# Fitting a nanobody to a stress-response A/B barrel protein

How can a binder cover a surface where hydrocarbon side chains lie among arginines and glutamates? Burying the nonpolar groups is generally favorable, but charges taken out of water need polar partners. This is the problem posed by a largely helical site on the stress-response A/B barrel domain-containing protein from Rhodobacterales.

Target sequence: MLRHIVLISFKAEATAAQRDAWRVAVTDMCETSSEVLSFTLGDNIGRGPNHQDSALVADFRDVAAFRRYIASAAHLEYVENHARHVVETIAAIQHEH

Starting nanobody (VHH): EVQLVESGGGLVQPGGSLTLSCAASGSIDNDYIMAWYRQAPGKKRELVAGIIGTTITHYMDSVKGRFTISRDNAKNSVYLQMNSLRAEDTAVYYCAARDIYTPTYDFYWGQGTLVTVSS

The predicted pose of the binder on its target:
Amino acid sequence: MLRHIVLISFKAEATAAQRDAWRVAVTDMCETSSEVLSFTLGDNIGRGPNHQDSALVADFRDVAAFRRYIASAAHLEYVENHARHVVETIAAIQHEH
Amino acid sequence: EVQLVESGGGLVQPGGSLTLSCAASGSIDNDYIMAWYRQAPGKKRELVAGIIGTTITHYMDSVKGRFTISRDNAKNSVYLQMNSLRAEDTAVYYCAARDIYTPTYDFYWGQGTLVTVSS
């Protein structure tokens, strides 16, 4: 199993409405993808200076499944309609578990 | 850094075919998403087709069965074969590339190539 973990930082100009729409879009994309075995999405509640804004943890069968997910229409449309307007940066790690 | 140059656009009659080419001038490997987008006058840019590696492909519904995306790593190039063209396919077509491991969702973009489908 491949676990993909993403820490997300929002753009300063992203509105609360845009961030909410982003959360819905990520959730819908992950729920409808045949490649995503399980996921969680959560907002940061911490107060540390290194704490990012949100985190996605998503599990895939393997790297090939992750690559099909990244290339999917749902993911590319999510990027075009939401992520590239709302997300400033990501930090990611992938590990087997 | 990646630079993308599209070619192959032109005027074609309905039902005709065109092949678009996108030459990359930087290092592109199998970890790049390559995609074709299009933008018709007065409309938002929309995804047409995407590919990662040479085998994992996706198409928007209106072009499935008519368009084929492919990638030639030896030529550092991506292609869009467009068949059974319709008037609604008229647009500027853009090649786009993104390394799936970058810390942003920014794409590299070409300058675009115009496809006009008209009788």
């Amino acid at each position: 199993m491949l676990r993909h973990i993403v820490l997300i930082s929002f753009k300063a100009e992203a509105t609360a409405a845009q961030r909410d729409a982003w959360r819905v879009a990520v959730t819908d994309m992950c729920e409808t993808s045949s490649e995503v075995l399980s996921f969680t999405l959560g907002d940061n509640i911490g107060r540390g200076p290194n704490h990012q804004d949100s985190a996605l943890v998503a599990d895939f069968r393997d790297v090939a499944a992750f690559r099909r997910y990244i290339a999917s229409a749902a993911h590319l449309e999510y990027v075009e309609n939401h992520a590239r307007h709302v997300v400033e940066t990501i930090a990611a790690i992938q590990h087997e578990h | 850094e990646v630079q993308l140059v599209e070619s192959g656009g032109g005027l074609v009659q309905p039902g005709g075919s065109l092949t678009l080419s996108c030459a990359a001038s930087g290092s592109i490997d199998n970890d790049y998403i390559m995609a074709w987008y299009r933008q018709a006058p007065g409309k938002k840019r929309e995804l047409v087709a995407g590919i990662i590696g040479t085998t994992i492909t996706h198409y928007m519904d209106s072009v499935k069965g008519r368009f084929t995306i492919s990638r030639d790593n030896a030529k550092n190039s991506v292609y869009l074969q467009m068949n059974s063209l319709r008037a609604e396919d008229t647009a500027v077509y853009y090649c786009a590339a993104r390394d799936i491991y970058t810390p942003t969702y920014d794409f590299y973009w070409g300058q675009g190539t115009l496809v006009t489908v008209s009788s």

All structures and outcomes here are computed rather than measured, with each substitution judged by how a predicted interface responds. Numbering runs sequentially along each chain and follows no antibody scheme. Every substitution is made in the binder, on the best design so far, called the reference, which changes only when a design outperforms it.

## CDR3

Problem: What does I100V, a shortening of a CDR3 side chain, do?

Solution: Predicted affinity is lower. Valine rests against target Ile70 just as isoleucine does, but with one carbon fewer it probably fills the space less well.

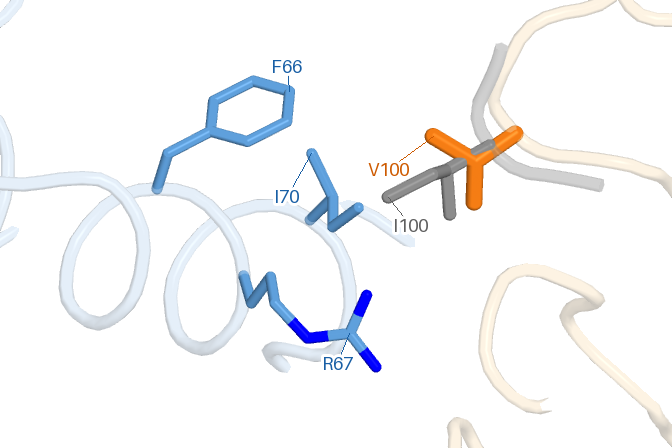
I100V is shown with the old side chain in gray, the new one in orange, and target Phe66, Arg67 and Ile70 in blue. Here and below, any dashes link polar atoms that lie close in one sampled model; a bond that most other predictions lack is treated as absent in the text.

Problem: How does F107V in CDR3 fare?

Solution: It is predicted to be tolerated. Phe107 lies against target Leu76, whereas valine finds no lasting partner. Binder Arg45 also loses both its salt bridge to target Glu80 and its proximity to the like charge of target Arg84, changes that may offset each other.

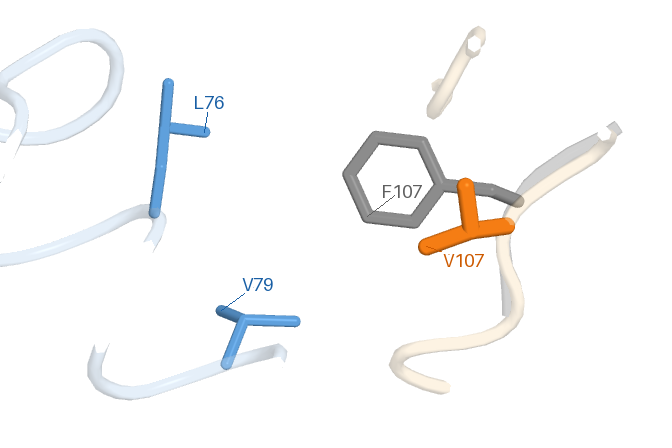
F107V is shown with target Leu76 and Val79.

Problem: What follows when T102S removes a methyl group from CDR3?

Solution: The design outperforms the reference in silico and replaces it. Threonine and serine both only graze target Ile90, so the contacts do not explain the gain.

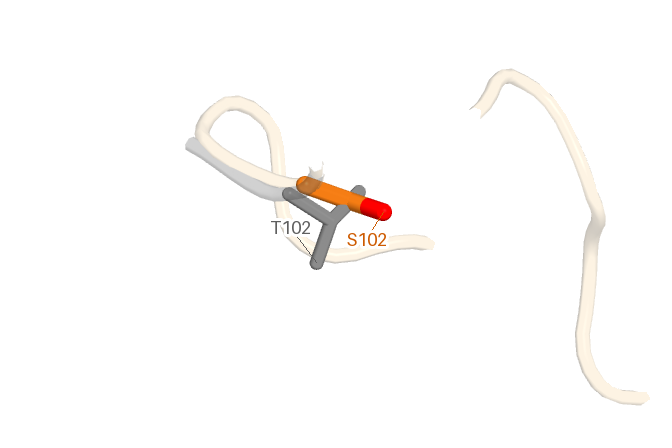
T102S is shown with no target residue near enough to draw.

## CDR2 and the helical face

Problem: What is the effect of I52F, which puts an aromatic ring in CDR2?

Solution: Predicted affinity is about the same. Phenylalanine keeps the contacts with target Arg67 and Ala71 but gives up Ile70, and binder Ile56 parts from target Arg68. The ring's larger surface may compensate.

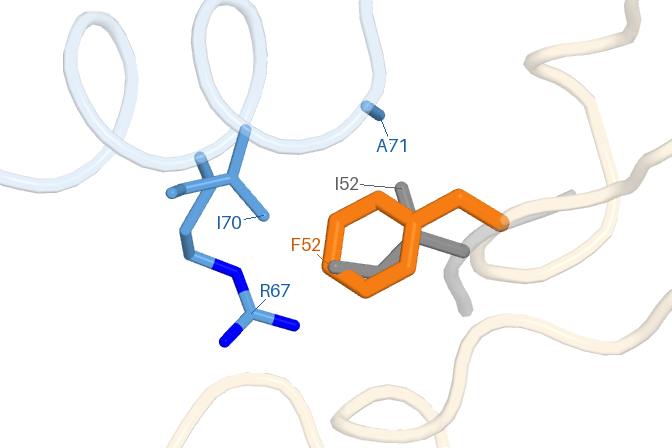
I52F is shown with target Arg67, Ile70 and Ala71.

Problem: How does H58M in CDR2 compare?

Solution: It is predicted to be strongly advantageous, and this design becomes the reference. His58 touches target Ala73, while methionine also reaches Ser72, and binder Ile33 gains target Ala71. A flexible, nonpolar chain plausibly settles over these small residues better than a rigid, polar ring.

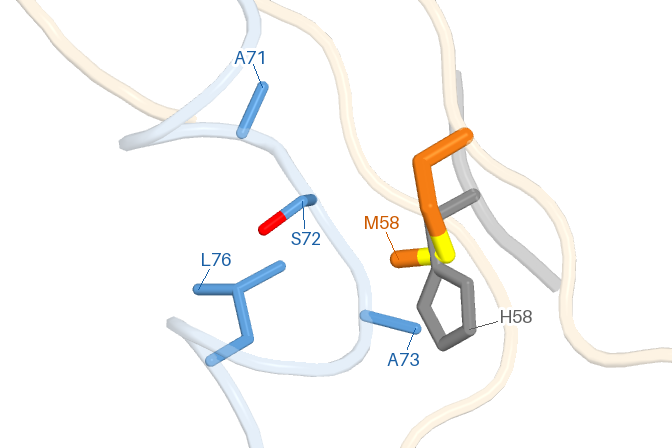
H58M is shown with target Ala71, Ser72, Ala73 and Leu76.

Problem: With Met58 now in the binder, what does I52F do?

Solution: Predicted affinity is far lower. Phenylalanine again gives up target Ile70. Binder Ile56 now trades target Arg67 for Ala71, binder Ile33 loses Ala71, and binder Arg45 loses its salt bridge to target Glu80. The interface with Met58 may have less room for the ring, so tolerance in one background need not transfer to another.

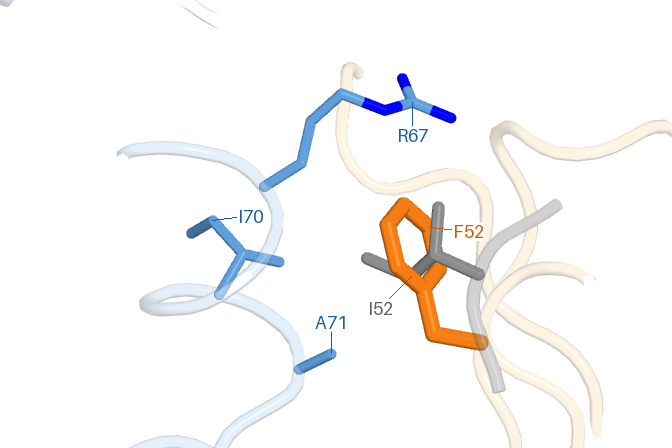
I52F in the Met58 background is shown with target Arg67, Ile70 and Ala71.

## Across the three loops

Problem: What happens when I33V trims a CDR1 side chain?

Solution: The design ties with the reference in silico. Valine keeps target Ala71 and loses Leu76, while binder Ile56 loses target Arg67. A smaller hydrocarbon appears sufficient here.

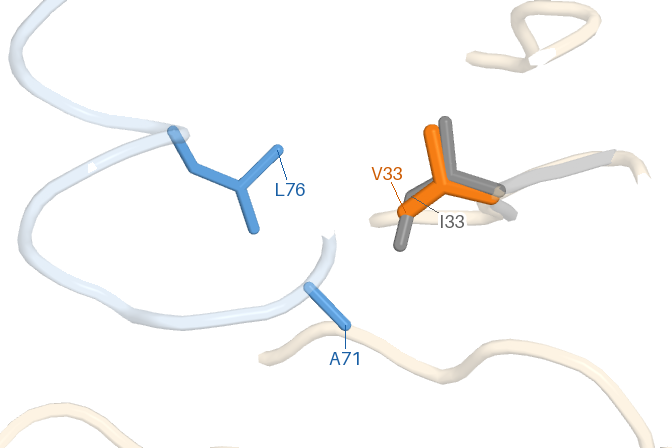
I33V is shown with target Ala71 and Leu76.

Problem: How does CDR3 respond to Y105I?

Solution: The substitution is predicted to be tolerated. Tyrosine covers target Val79, Ala83, Val87 and Ile90, and isoleucine covers Ala83, Arg84 and Val87. Binder Ile33 meanwhile shifts from target Ala71 to Ile70. The mostly nonpolar patch facing position 105 seems to accept an aliphatic side chain too.

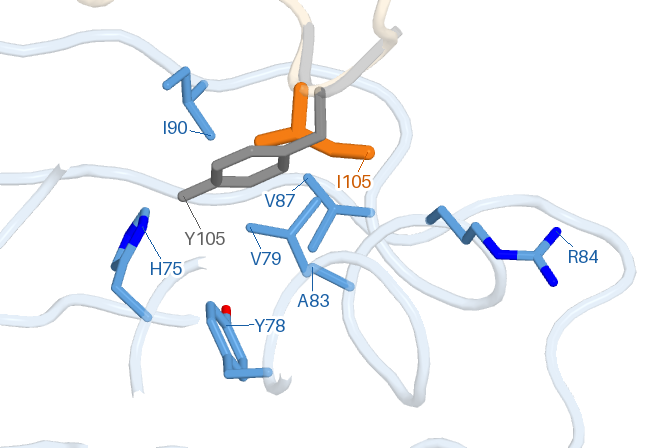
Y105I is shown with target His75, Tyr78, Val79, Ala83, Arg84, Val87 and Ile90.

Problem: What comes of I52N, which puts an amide in CDR2?

Solution: It is predicted to be severely damaging. Asparagine hydrogen-bonds to target Arg67, including its backbone, and still touches Ala71. However, it loses target Ile70, and binder Ile33 loses Ala71. The new bonds probably cannot repay the lost nonpolar packing and the cost of stripping water from the amide.

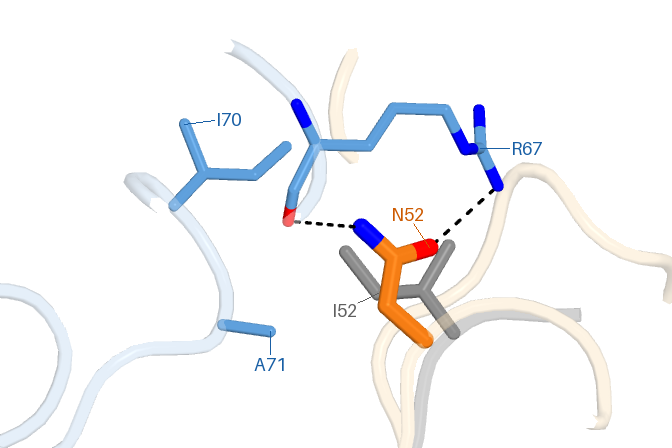
I52N is shown with target Arg67, Ile70 and Ala71.

Problem: Where does Y101N in CDR3 leave the design?

Solution: Predicted affinity is essentially unchanged. Tyrosine leans on target Phe66, asparagine makes no persistent contact, and binder Ile33 moves from target Ala71 to Ile70. The aromatic pairing apparently contributes little.

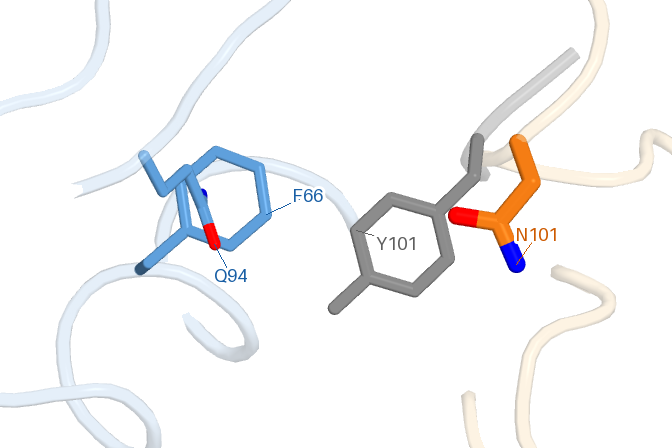
Y101N is shown with target Phe66 and Gln94.

Problem: What does replacing the CDR3 proline, P103L, do?

Solution: The design underperforms in silico. Both residues make the same main-chain hydrogen bond to the backbone of target Ile90, on a strand, so the contacts leave the loss unexplained.

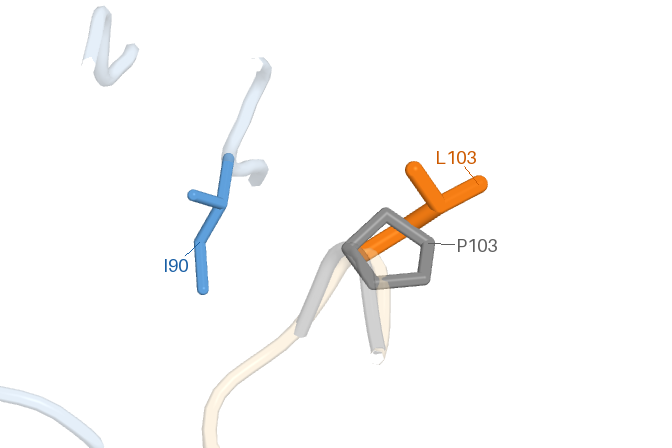
P103L is shown with target Ile90.

Problem: How does F107L in CDR3 turn out?

Solution: Predicted affinity is lower. In this reference Phe107 only brushes target Leu76 and Val79, and leucine brushes Glu80 instead. Such faint contacts offer no clear explanation, especially as valine is tolerated in the starting background.

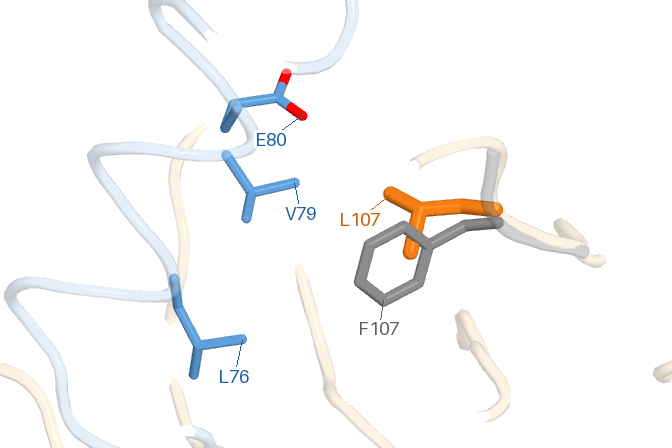
F107L is shown with target Leu76, Val79 and Glu80.

## Around target Arg67 and Ala71

Problem: What happens when G53L adds a side chain to CDR2?

Solution: The design underperforms by a wide margin in silico. Either residue scarcely meets target Arg67, but with leucine that arginine loses its hydrogen bond to the backbone of binder Asn30 and its contact with binder Ile56. Added bulk, or the loss of glycine's backbone freedom, may disturb the neighboring loops.

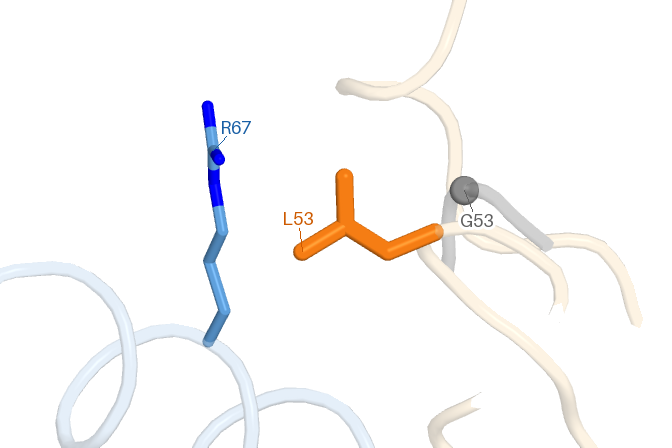
G53L is shown with target Arg67.

Problem: What is the effect of I33T in CDR1?

Solution: Predicted affinity falls sharply. Isoleucine sits against target Ala71 and Leu76, whereas threonine only skims Ile70 and Leu76. Binder Ile52 loses target Arg67, although binder Tyr37 gains target Glu80. Since the similarly sized valine is tolerated, the hydroxyl's polarity is the likely cause.

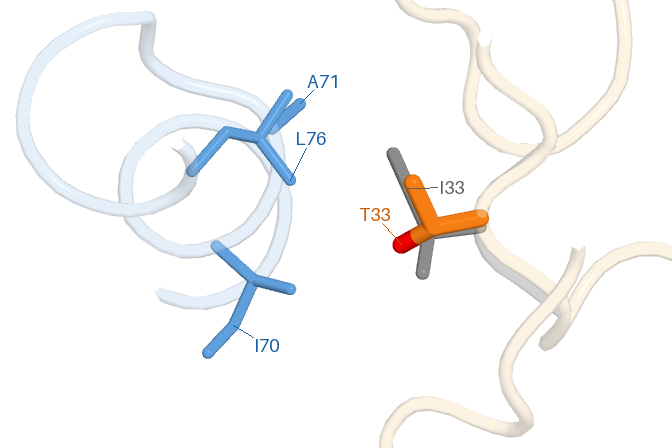
I33T is shown with target Ile70, Ala71 and Leu76.

Problem: How does I52W in CDR2 fare?

Solution: It is predicted to be highly damaging. Tryptophan retains target Arg67, Ile70 and Ala71, but Arg67 loses its hydrogen bond to binder Asn30 and its salt bridge to binder Asp31. Binder Ile33 also slides from Ala71 to Ile70. The large ring seems to fit at the expense of CDR1.

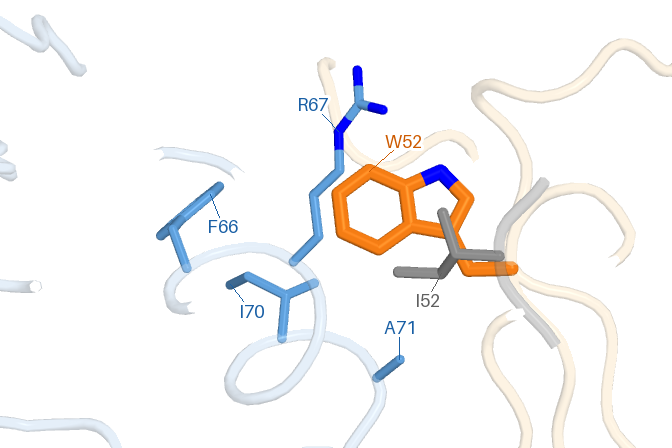
I52W is shown with target Phe66, Arg67, Ile70 and Ala71.

Problem: How does I52L compare at the same position?

Solution: Predicted affinity is higher, making this design the reference. Leucine keeps target Arg67 and Ala71 and lets go of Ile70, so that contact is evidently dispensable here. In the binder's framework, Tyr37 now meets target Glu80 and Met60 meets target Glu77. Different branching at the same size may let the nanobody seat more closely.

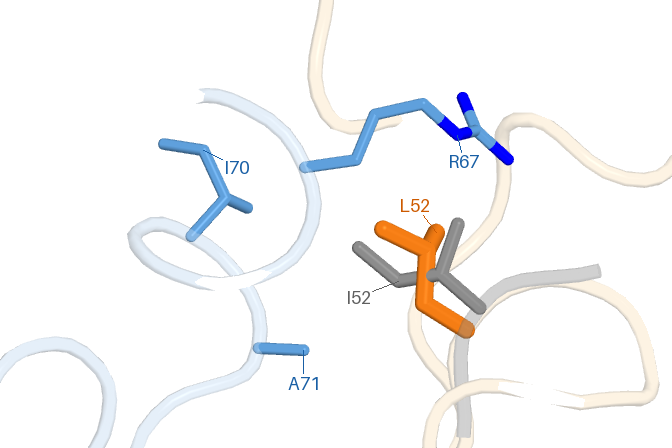
I52L is shown with target Arg67, Ile70 and Ala71.

## The strand contact and CDR1

Problem: What does P103S do in CDR3?

Solution: It is predicted to be tolerated. Serine preserves the backbone hydrogen bond with target Ile90. Proline's ring therefore seems unnecessary, and the earlier cost of leucine may reflect its bulk or hydrophobicity, though the backgrounds differ.

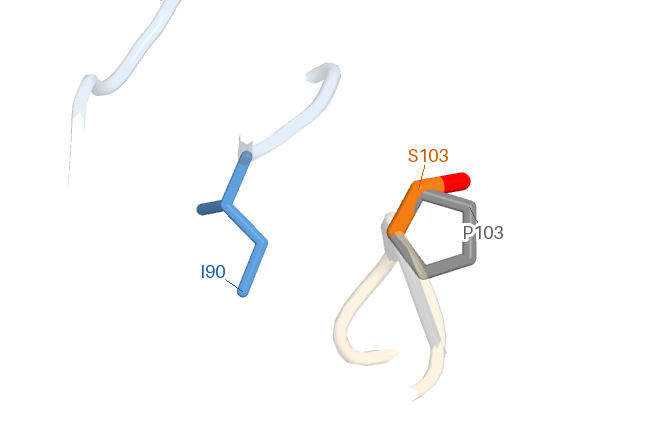
P103S is shown with target Ile90.

Problem: What follows from I33L in CDR1?

Solution: The design is level with the reference in silico and is not carried forward. Leucine keeps target Ala71 and adds Leu76, while binder Tyr105 loses target Arg84. Nonpolar character appears to matter more here than exact shape.

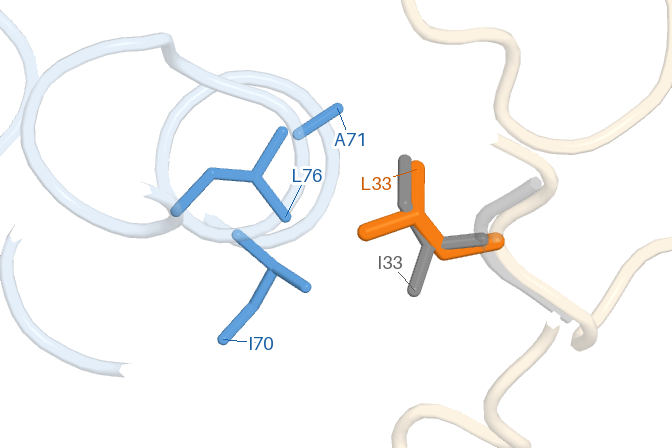
I33L is shown with target Ile70, Ala71 and Leu76.

## The whole interface

The best design carries T102S, H58M and I52L. It far outperforms the starting nanobody in silico, and its interface is predicted with confidence.

Final sequence: EVQLVESGGGLVQPGGSLTLSCAASGSIDNDYIMAWYRQAPGKKRELVAGILGTTITMYMDSVKGRFTISRDNAKNSVYLQMNSLRAEDTAVYYCAARDIYSPTYDFYWGQGTLVTVSS

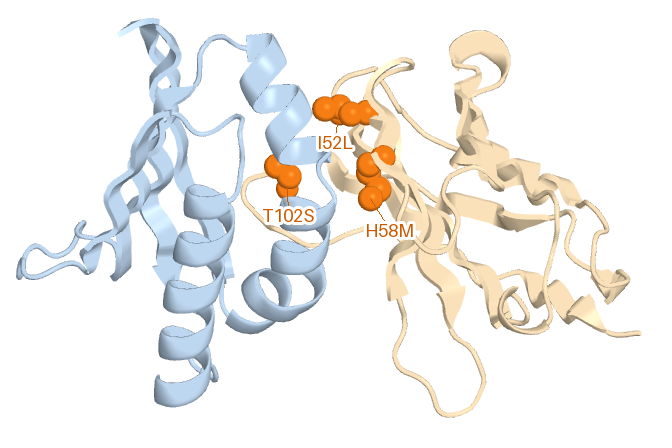
The final complex is shown with the target in pale blue, the binder in pale orange, and the side chains changed by T102S, H58M and I52L as orange spheres.

On the target's helical face, the predictions favor medium-sized nonpolar side chains. Binder position 52, against target Arg67 and Ala71, does best with leucine, and position 58, over target Ala73 and Leu76, does much better with methionine than histidine. Binder position 33 accepts isoleucine, valine or leucine, and position 100 prefers isoleucine to valine against target Ile70.

The favored design also holds target Arg67 through the backbone of binder Asn30 and the charge of Asp31, with glycine kept at position 53. Binder Arg45 pairs with target Glu80. In CDR3, proline or serine at 103 supports the backbone bond to target Ile90, and tyrosine or isoleucine at 105 covers the patch around target Ala83 and Val87. Serine is preferred to threonine at binder position 102, for no evident reason.

Above all, the predictions favor avoiding threonine at binder position 33, asparagine or an aromatic ring at 52, and leucine at 53, with smaller penalties for leucine at 103 or 107. They point to nonpolar side chains that fit this surface without displacing the polar partners of target Arg67.